# Minibinder design against a putative pterin-4-alpha-carbinolamine dehydratase

The target was a putative pterin-4-alpha-carbinolamine dehydratase from Actinomycetes.

Target sequence: MSILEQEEIQRRLAALPEWSTDGESLIREYSAADFPAAIALVDRVAVVAEEVGHHPDIDVRWRTVTFRLSTHSAGGITEADVEMAGRVEGVIGAA

Starting binder sequence: SVKERAKEALKEAKKAGFDEAYMLEGNEDPYPIFLKKLDDEEEAKKFKENVPLKKYSKKIAMNRMKDKNGNYYYNVAIGPFKDD

Computed backbone of the complex, before any changes:
């Protein structure tokens, strides 16, 4: 699985408008209605992440959840990260 | 096709004055239309909100990215397109 170049990341992120990158990870910040809703989102994403076999770093601060995706074994952002970002966004949209 | 809808959007963007607009093309979907790169977040938000392309107003994406020097920038593009 190869590291995506910056131009490819740009192209892929245009389809994921709520996502950004710091050059090392794809990043999505989402503020839920309250803390229980934030935790429920984490639980739903956890199910999908386990199913796919690719897991984001997750940070919860009160009702704000931050998802970070990278492929540590490859040392960068790969197709797996973009695919999982789409799955995370789908879970967010279904909530 | 999705690519043909993107080509239509590119033509409309150029007619609206975005002479440097171009399709971000890969081997497959998506085919977003790049409009502008901005270095300031608030300027990028204003640009996105004021793009004179009403037909595509709900399809304007702004993504924060990081350049080689570690500085953040913002890409504004039209997309994604759907094949209906």
């Amino acid at each position: 699985m190869s590291i995506l170049e910056q131009e490819e990341i740009q192209r892929r992120l245009a389809a994921l408008p709520e996502w950004s990158t710091d050059g090392e990870s794809l990043i999505r910040e989402y503020s839920a209605a309250d803390f229980p809703a934030a935790i429920a989102l984490v639980d739903r994403v956890a199910v999908v992440a386990e199913e796919v076999g690719h897991h984001p770093d997750i940070d919860v601060r009160w009702r704000t959840v931050t998802f970070r995706l990278s492929t540590h074994s490859a040392g960068g952002i790969t197709e797996a990260d973009v695919e999982m970002a789409g799955r995370v966004e789908g879970v967010i949209g279904a909530a | 096709s999705v690519k043909e809808r993107a080509k239509e959007a590119l033509k409309e963007a150029k007619k609206a004055g975005f002479d440097e607009a171009y399709m971000l093309e890969g081997n497959e979907d998506p085919y977003p239309i790049f409009l502008k790169k901005l270095d300031d977040e608030e300027e990028a938000k204003k640009f996105k909100e004021n793009v004179p392309l009403k037909k595509y107003s709900k399809k304007i994406a702004m993504n924060r990215m990081k350049d080689k020097n570690g500085n953040y920038y913002y890409n504004v593009a039209i997309g994604p397109f759907k094949d209906d």

All structures and outcomes here were computed from predicted models of the binding interface, and none was measured.

## The loop at target Arg11 and the binder's second strand

Step 1 made the substitution E28W, and the variant was dropped, with a prediction of much weaker binding. Binder Glu28 sat in a loop and hydrogen-bonded through its backbone to target Arg11. With tryptophan there, the binder could not be placed reliably on the target. A backbone bond depends on the shape of the loop, which the large ring may have disturbed.

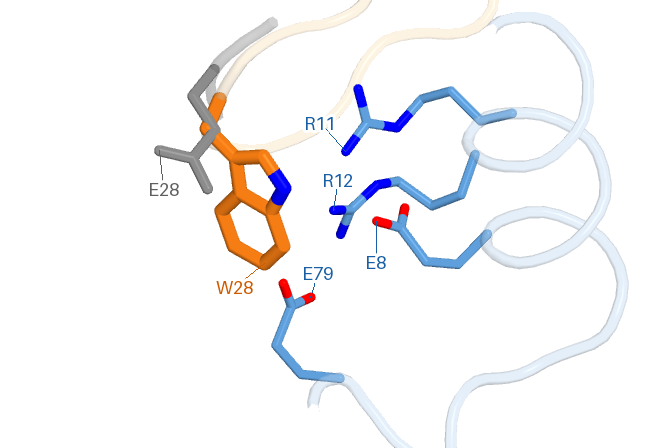
E28W is shown near target Glu8, Arg11, Arg12 and Glu79, with the old side chain gray, the new one orange and target residues blue. Here and below, any dashes link polar atoms that lie close in one sampled model; the discussion ignores those that don't recur across predictions.

Step 2 combined F34Y and A61M, and with both in place the binder was predicted to underperform the working design. On the binder's first strand, Phe34 had only grazed target Gln10, whereas tyrosine lay against it and hydrogen-bonded to its backbone. On the second strand, Ala61 had nestled against target Ala14 and Pro17, and methionine kept only Ala14.

Nearby, binder Asn63 lost its hydrogen bonds to the backbone of target Leu16 and Trp19, while binder Lys66 traded a bond to target Gln6 for one to Thr21. The longer methionine may have displaced the strand, although the substitutions were not separated.

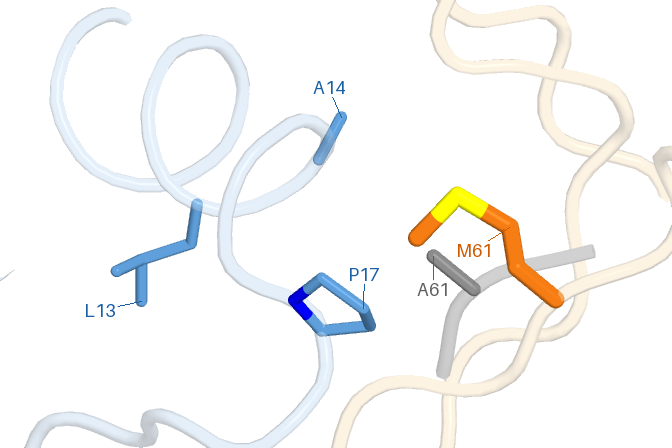
A61M is shown with target Leu13, Ala14 and Pro17.

Step 3 tested A61F alone, and against the working design the variant was predicted to bind far more weakly. Phenylalanine also kept target Ala14 and lost Pro17. Binder Asn63 no longer bonded to the backbone of target Leu13 and Leu16, and binder Tyr73 lost its bond to target Gln6. Both larger residues at position 61 thus came with a loosened Asn63, suggesting that alanine's small size let the strand lie close to the target.

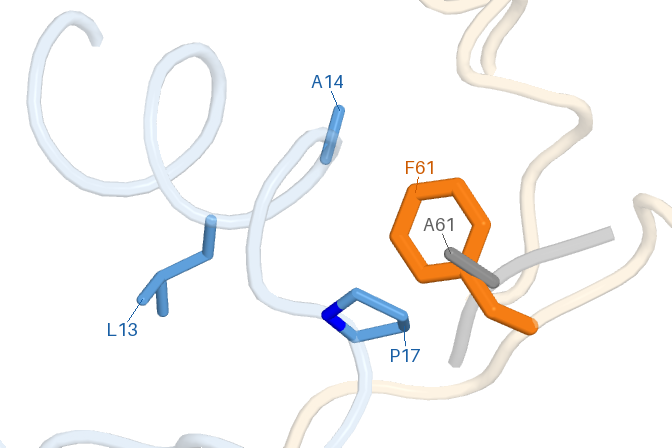
A61F is shown with target Leu13, Ala14 and Pro17.

Step 4 paired E28Y with N63Y, and predicted affinity declined sharply from the working design. No dependable arrangement of the complex emerged. Binder Asn63 had rested against target Leu13 and hydrogen-bonded to the backbone of Leu13, Leu16 and Trp19. A compact amide can both donate and accept bonds in such a spot, and tyrosine could hardly have copied its geometry. However, an aromatic ring at position 28 had already proved disruptive, so either substitution could have been responsible.

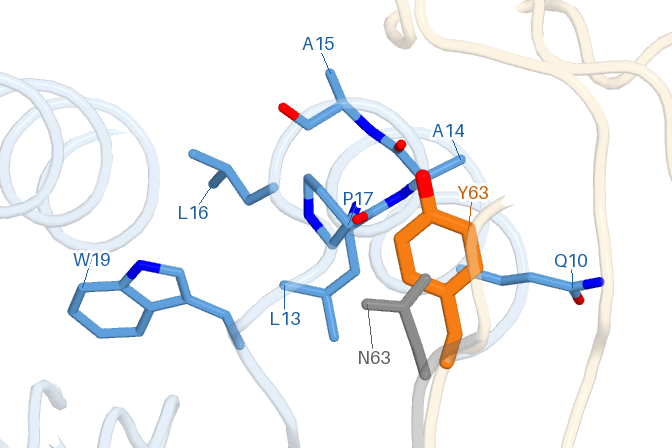
N63Y, laid onto the earlier design's pose, is shown with target Leu13, Leu16, Trp19 and their neighbours.

## Around target Gln6, Gln10 and Arg11

Step 5 introduced D29E and P30Y, a pair predicted to be strongly unfavorable for binding. Both of these binder loop positions had made backbone hydrogen bonds to target Arg11. Glu29 made no lasting contact, and Tyr30 kept its backbone bond and its contact with target Ala15 but no longer lay against Arg11. Binder Glu28 also lost its bond to Arg11 and came close to the like charge of target Glu79. Proline restricts the backbone, so its removal may have let the loop shift, though neither substitution was tried alone.

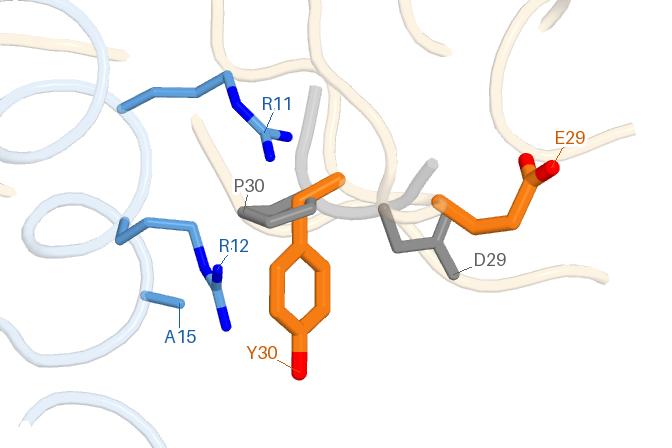
P30Y and D29E are shown with target Arg11, Arg12 and Ala15.

Step 6 made L24Y and K66S, and this variant was set aside as a weaker predicted binder. In the binder's loop, Leu24 had leaned on target Gln10 and Arg11, while tyrosine touched Glu7 and Arg11 instead. On the second strand, Ser66 preserved the lysine's backbone bond to target Gln6 and its contact with Asp22, and binder Asn75 gained a hydrogen bond to target Gln10. The cost may have come from poorer cover of Gln10 or from removing a positive charge beside the acidic Asp22.

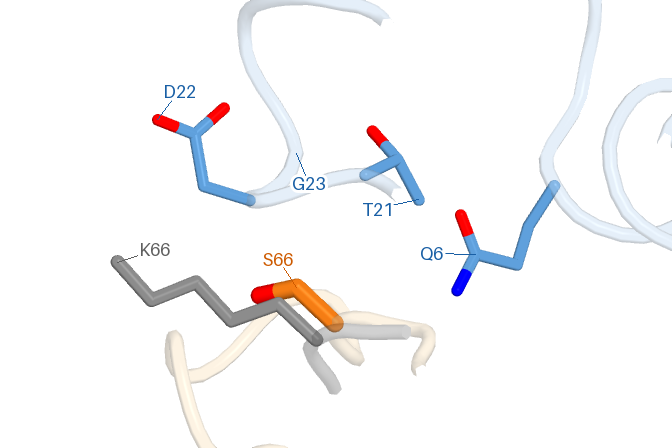
K66S is shown with target Gln6, Thr21, Asp22 and Gly23.

Step 7 brought in F34L and Y73L, and the binder was expected to fall short of the working design. Leu34 skimmed target Gln10, much as phenylalanine had. On the binder's third strand, Tyr73 had hydrogen-bonded to target Gln6, but leucine, which has no polar group, made no stable contact. Binder Ala61 also came away from target Ala14 and Pro17. New backbone bonds to target Pro17 and Thr21 evidently did not compensate.

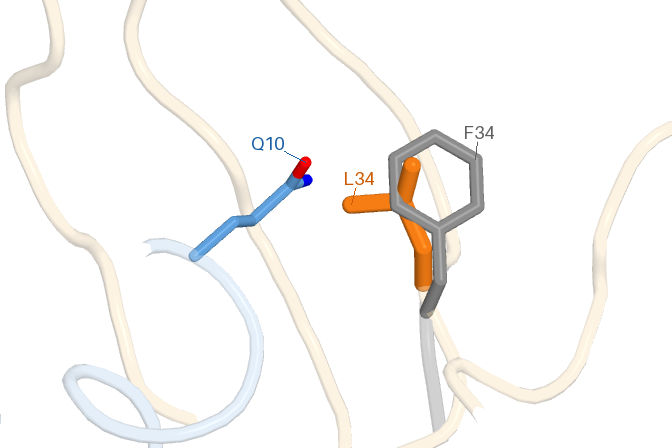
F34L is shown with target Gln10.

Step 8 tested E25I, and compared with the working design the variant was modelled as binding more weakly. This binder loop position only brushed target Arg11 with either side chain, so the contacts did not explain the decline. Losing a negative charge near the arginine was one possible cause.

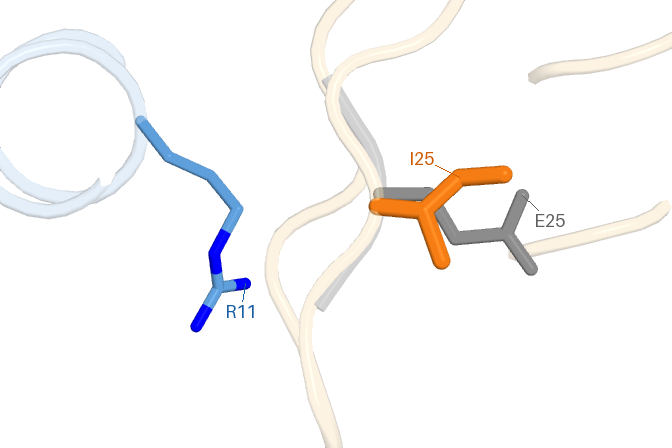
E25I is shown with target Arg11.

Step 9 repeated E25I together with E28S, and predicted affinity showed no real departure from the working design, which was retained. Binder Ile25 remained at the margin of target Arg11, and Ser28 kept the backbone bond that glutamate had made. Serine appeared to offset the cost of isoleucine, which also argued against a simple need for negative charge here. Position 28 could evidently hold its bond with a small polar residue, in contrast to the uncertain complexes seen with aromatic ones.

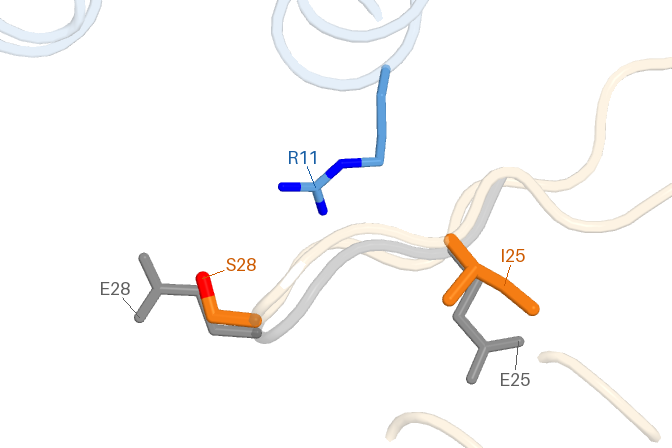
E28S and E25I are shown with target Arg11.

Step 10 combined D29E with N71K, which was predicted to be favorable for binding, and both were carried into the working design. Binder Glu29 kept the aspartate's backbone bond to target Arg11. Position 71, on the third strand, had no consistent contact with the target as either asparagine or lysine. The contacts did not account for the gain, and neither substitution could be credited alone. Since Glu29 was tolerated here, P30Y became the likelier cause of the decline in step 5.

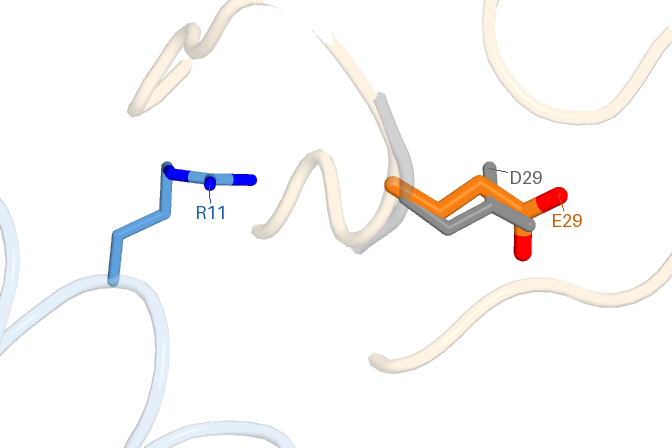
D29E is shown with target Arg11.

Step 11 made K66R and Y73L, and the variant was dropped for much weaker predicted binding. Binder Arg66 retained the lysine's contacts with target Gln6 and Asp22 and added a backbone-to-backbone bond with Thr21. Leu73 again lacked the tyrosine's bond to Gln6, and binder Pro30 lost touch with target Ala15. Y73L had now appeared in two weaker variants, which cast suspicion on it without isolating its effect.

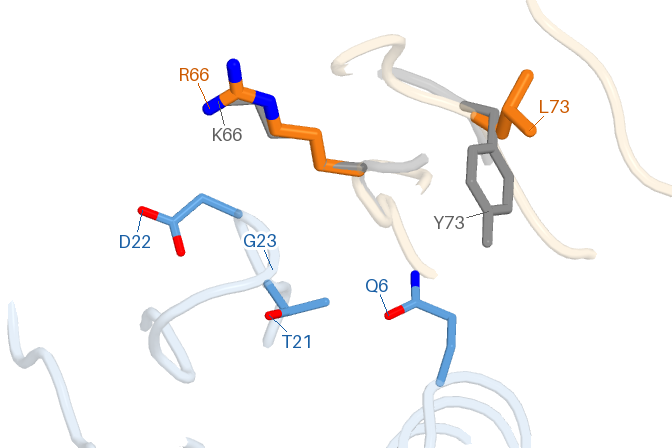
K66R and Y73L are shown with target Gln6, Thr21, Asp22 and Gly23.

## The face of the target helix and its surroundings

Step 12 tested F34H, and with histidine in place the binder was predicted to outbind the working design, which it replaced. Where binder Phe34 had made only glancing contact with target Gln10, His34 formed a hydrogen bond. Histidine offers a flat ring with nitrogens that can pair with a glutamine amide, and the new bond plausibly explained the gain.

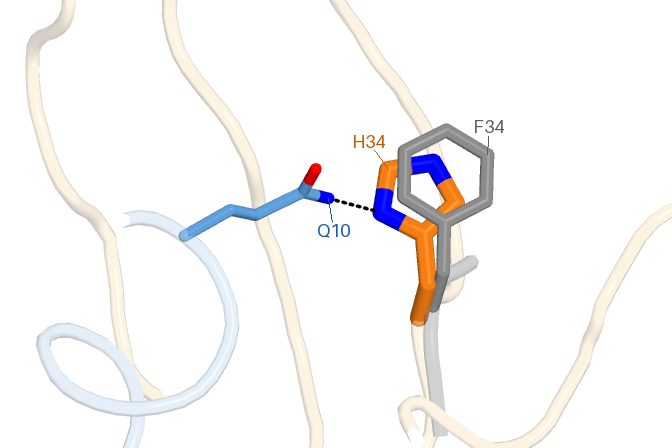
F34H is shown with target Gln10.

Step 13 made P32A, and next to the working design the variant was expected to bind far more weakly. Binder Pro32 had lain against target Arg11 and Ala14, at the end of the loop leading into the first strand. With alanine, the binder's position on the target became uncertain. The proline ring probably supplied both a snug nonpolar surface and the stiffness that held the loop in shape.

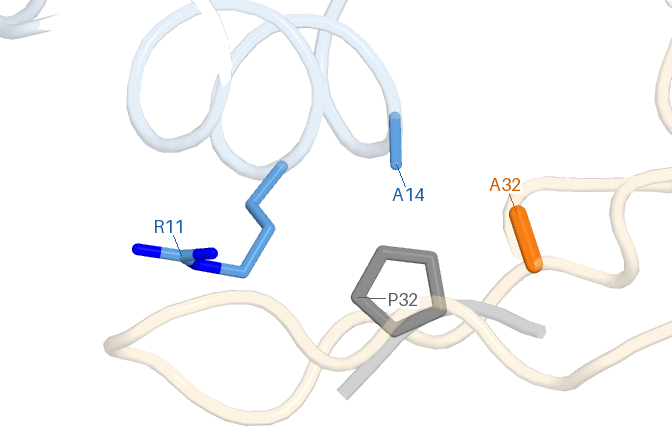
P32A is shown with target Arg11 and Ala14.

Step 14 paired G26S with the reversion H34F, and predicted affinity improved, making this the working design. In the binder's loop, Gly26 had scarcely reached target Arg11, whereas serine lay against it and hydrogen-bonded to it. Phe34 gave up the histidine's bond but now sat against target Gln10 and Ala14. Binder Tyr22 gained a hydrogen bond to target Gln10, and binder Leu24 reached target Glu7.

This design differed from that of step 10 only by G26S, so serine appeared to be the useful change, probably by adding a small polar partner for the arginine. Ser26 with His34 was not tested.

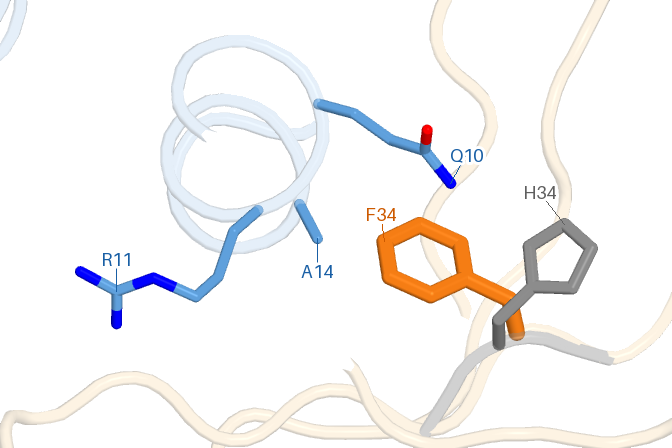
H34F is shown with target Gln10, Arg11 and Ala14.

Step 15 introduced N63Y and G79M, together predicted to be highly unfavorable for binding. As in step 4, no trustworthy model of the complex was obtained. Tyrosine again replaced the binder asparagine that had bonded to the target's backbone, while methionine added bulk at a binder loop glycine just within reach of target Ala14. The repeat pointed toward N63Y, although each time it came with another enlarged side chain.

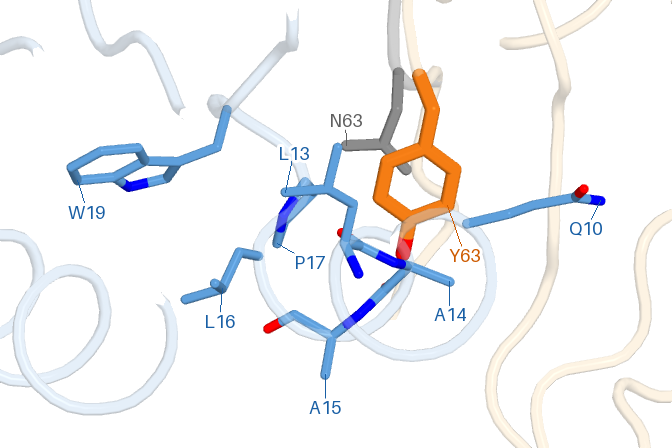
N63Y, placed on the earlier design's pose, is shown with target Leu13, Leu16, Trp19 and nearby residues.

## The binder's first helix

Step 16 made A16L, and the variant was discarded, with far weaker binding predicted. Neither alanine nor leucine at this position in the binder's first helix held a contact with the target. Even so, binder Ser26 and Pro30 no longer lay against target Arg11, and Pro30 lost its backbone bond to it. Binder Lys59 gained a contact with target Pro17. The larger side chain may have altered the binder's own packing and so moved the loop.

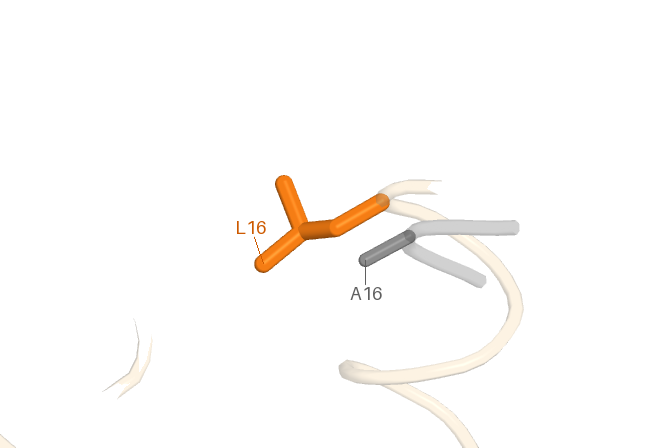
A16L is shown, with no target residue close enough to be drawn.

Step 17 combined K7E with A16L, and the binder was predicted roughly to match the working design, so neither was carried forward. Both positions lay in the binder's first helix, away from the target. This time the Arg11 contacts survived, binder Lys59 touched target Pro17 and formed a salt bridge with Glu18, and binder Asn63 gained a bond to the backbone of target Ala14. How Glu7 offset the leucine was unclear, but any disturbance from Leu16 evidently depended on the rest of the sequence.

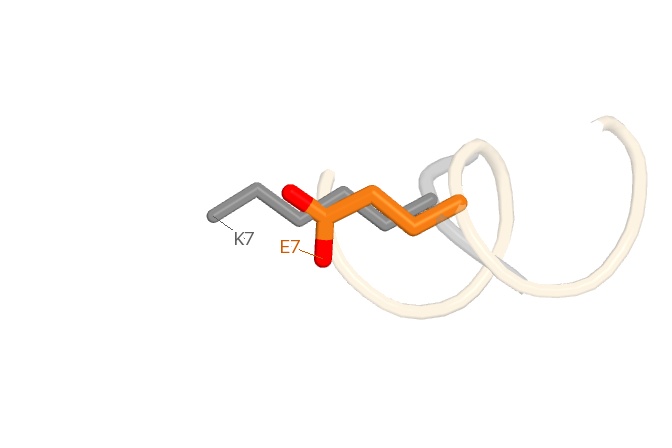
K7E is shown, with no target residue near enough to be drawn.

## What the predictions favored at this site

The best design came from step 14 and carried G26S, D29E and N71K. It was predicted to bind far better than the starting binder, with a confidently modelled interface.

Final binder sequence: SVKERAKEALKEAKKAGFDEAYMLESNEEPYPIFLKKLDDEEEAKKFKENVPLKKYSKKIAMNRMKDKNGKYYYNVAIGPFKDD

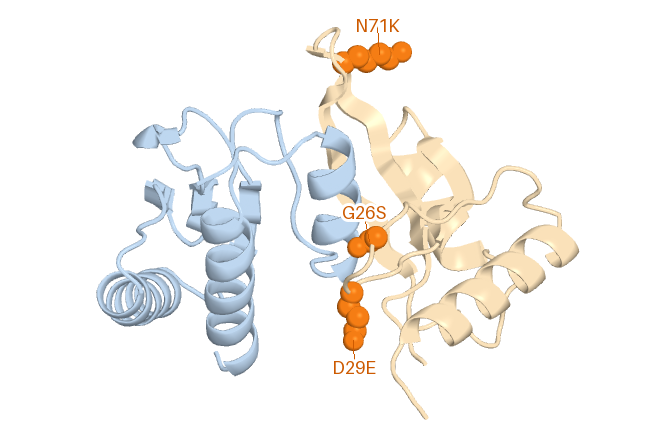
The final complex is shown with the target pale blue, the binder pale orange and the side chains that differ from the start as orange spheres.

The predictions favored a well-shaped loop around target Arg11. Binder Ser26 supplied a small hydrogen-bonding side chain, positions 28 to 30 bonded through their backbones, and Pro30 and Pro32 fitted against the target helix. Target Gln10 suited a mixture of nonpolar cover, from binder Leu24, Phe34 and Met65, and polar partners such as binder Tyr22 or, in an earlier design, His34.

Along the binder's second strand, the models favored a small residue at position 61, facing target Ala14 and Pro17, and a compact amide at 63, bonding to the backbone of target Leu13, Leu16 and Trp19. Binder Arg64 paired its backbone with that of target Thr21, and binder Lys66 bridged target Gln6 and Asp22. The case for binder Tyr73 was less certain, since its bond to Gln6 was not evident in the final model.

The predictions argued against aromatic bulk at binder positions 28 and 61, and probably at 63, and against replacing either loop proline. They favored small additions that left the hydrogen bonds to target Arg11 and the target's backbone intact, because new contacts elsewhere did not make up for losing them.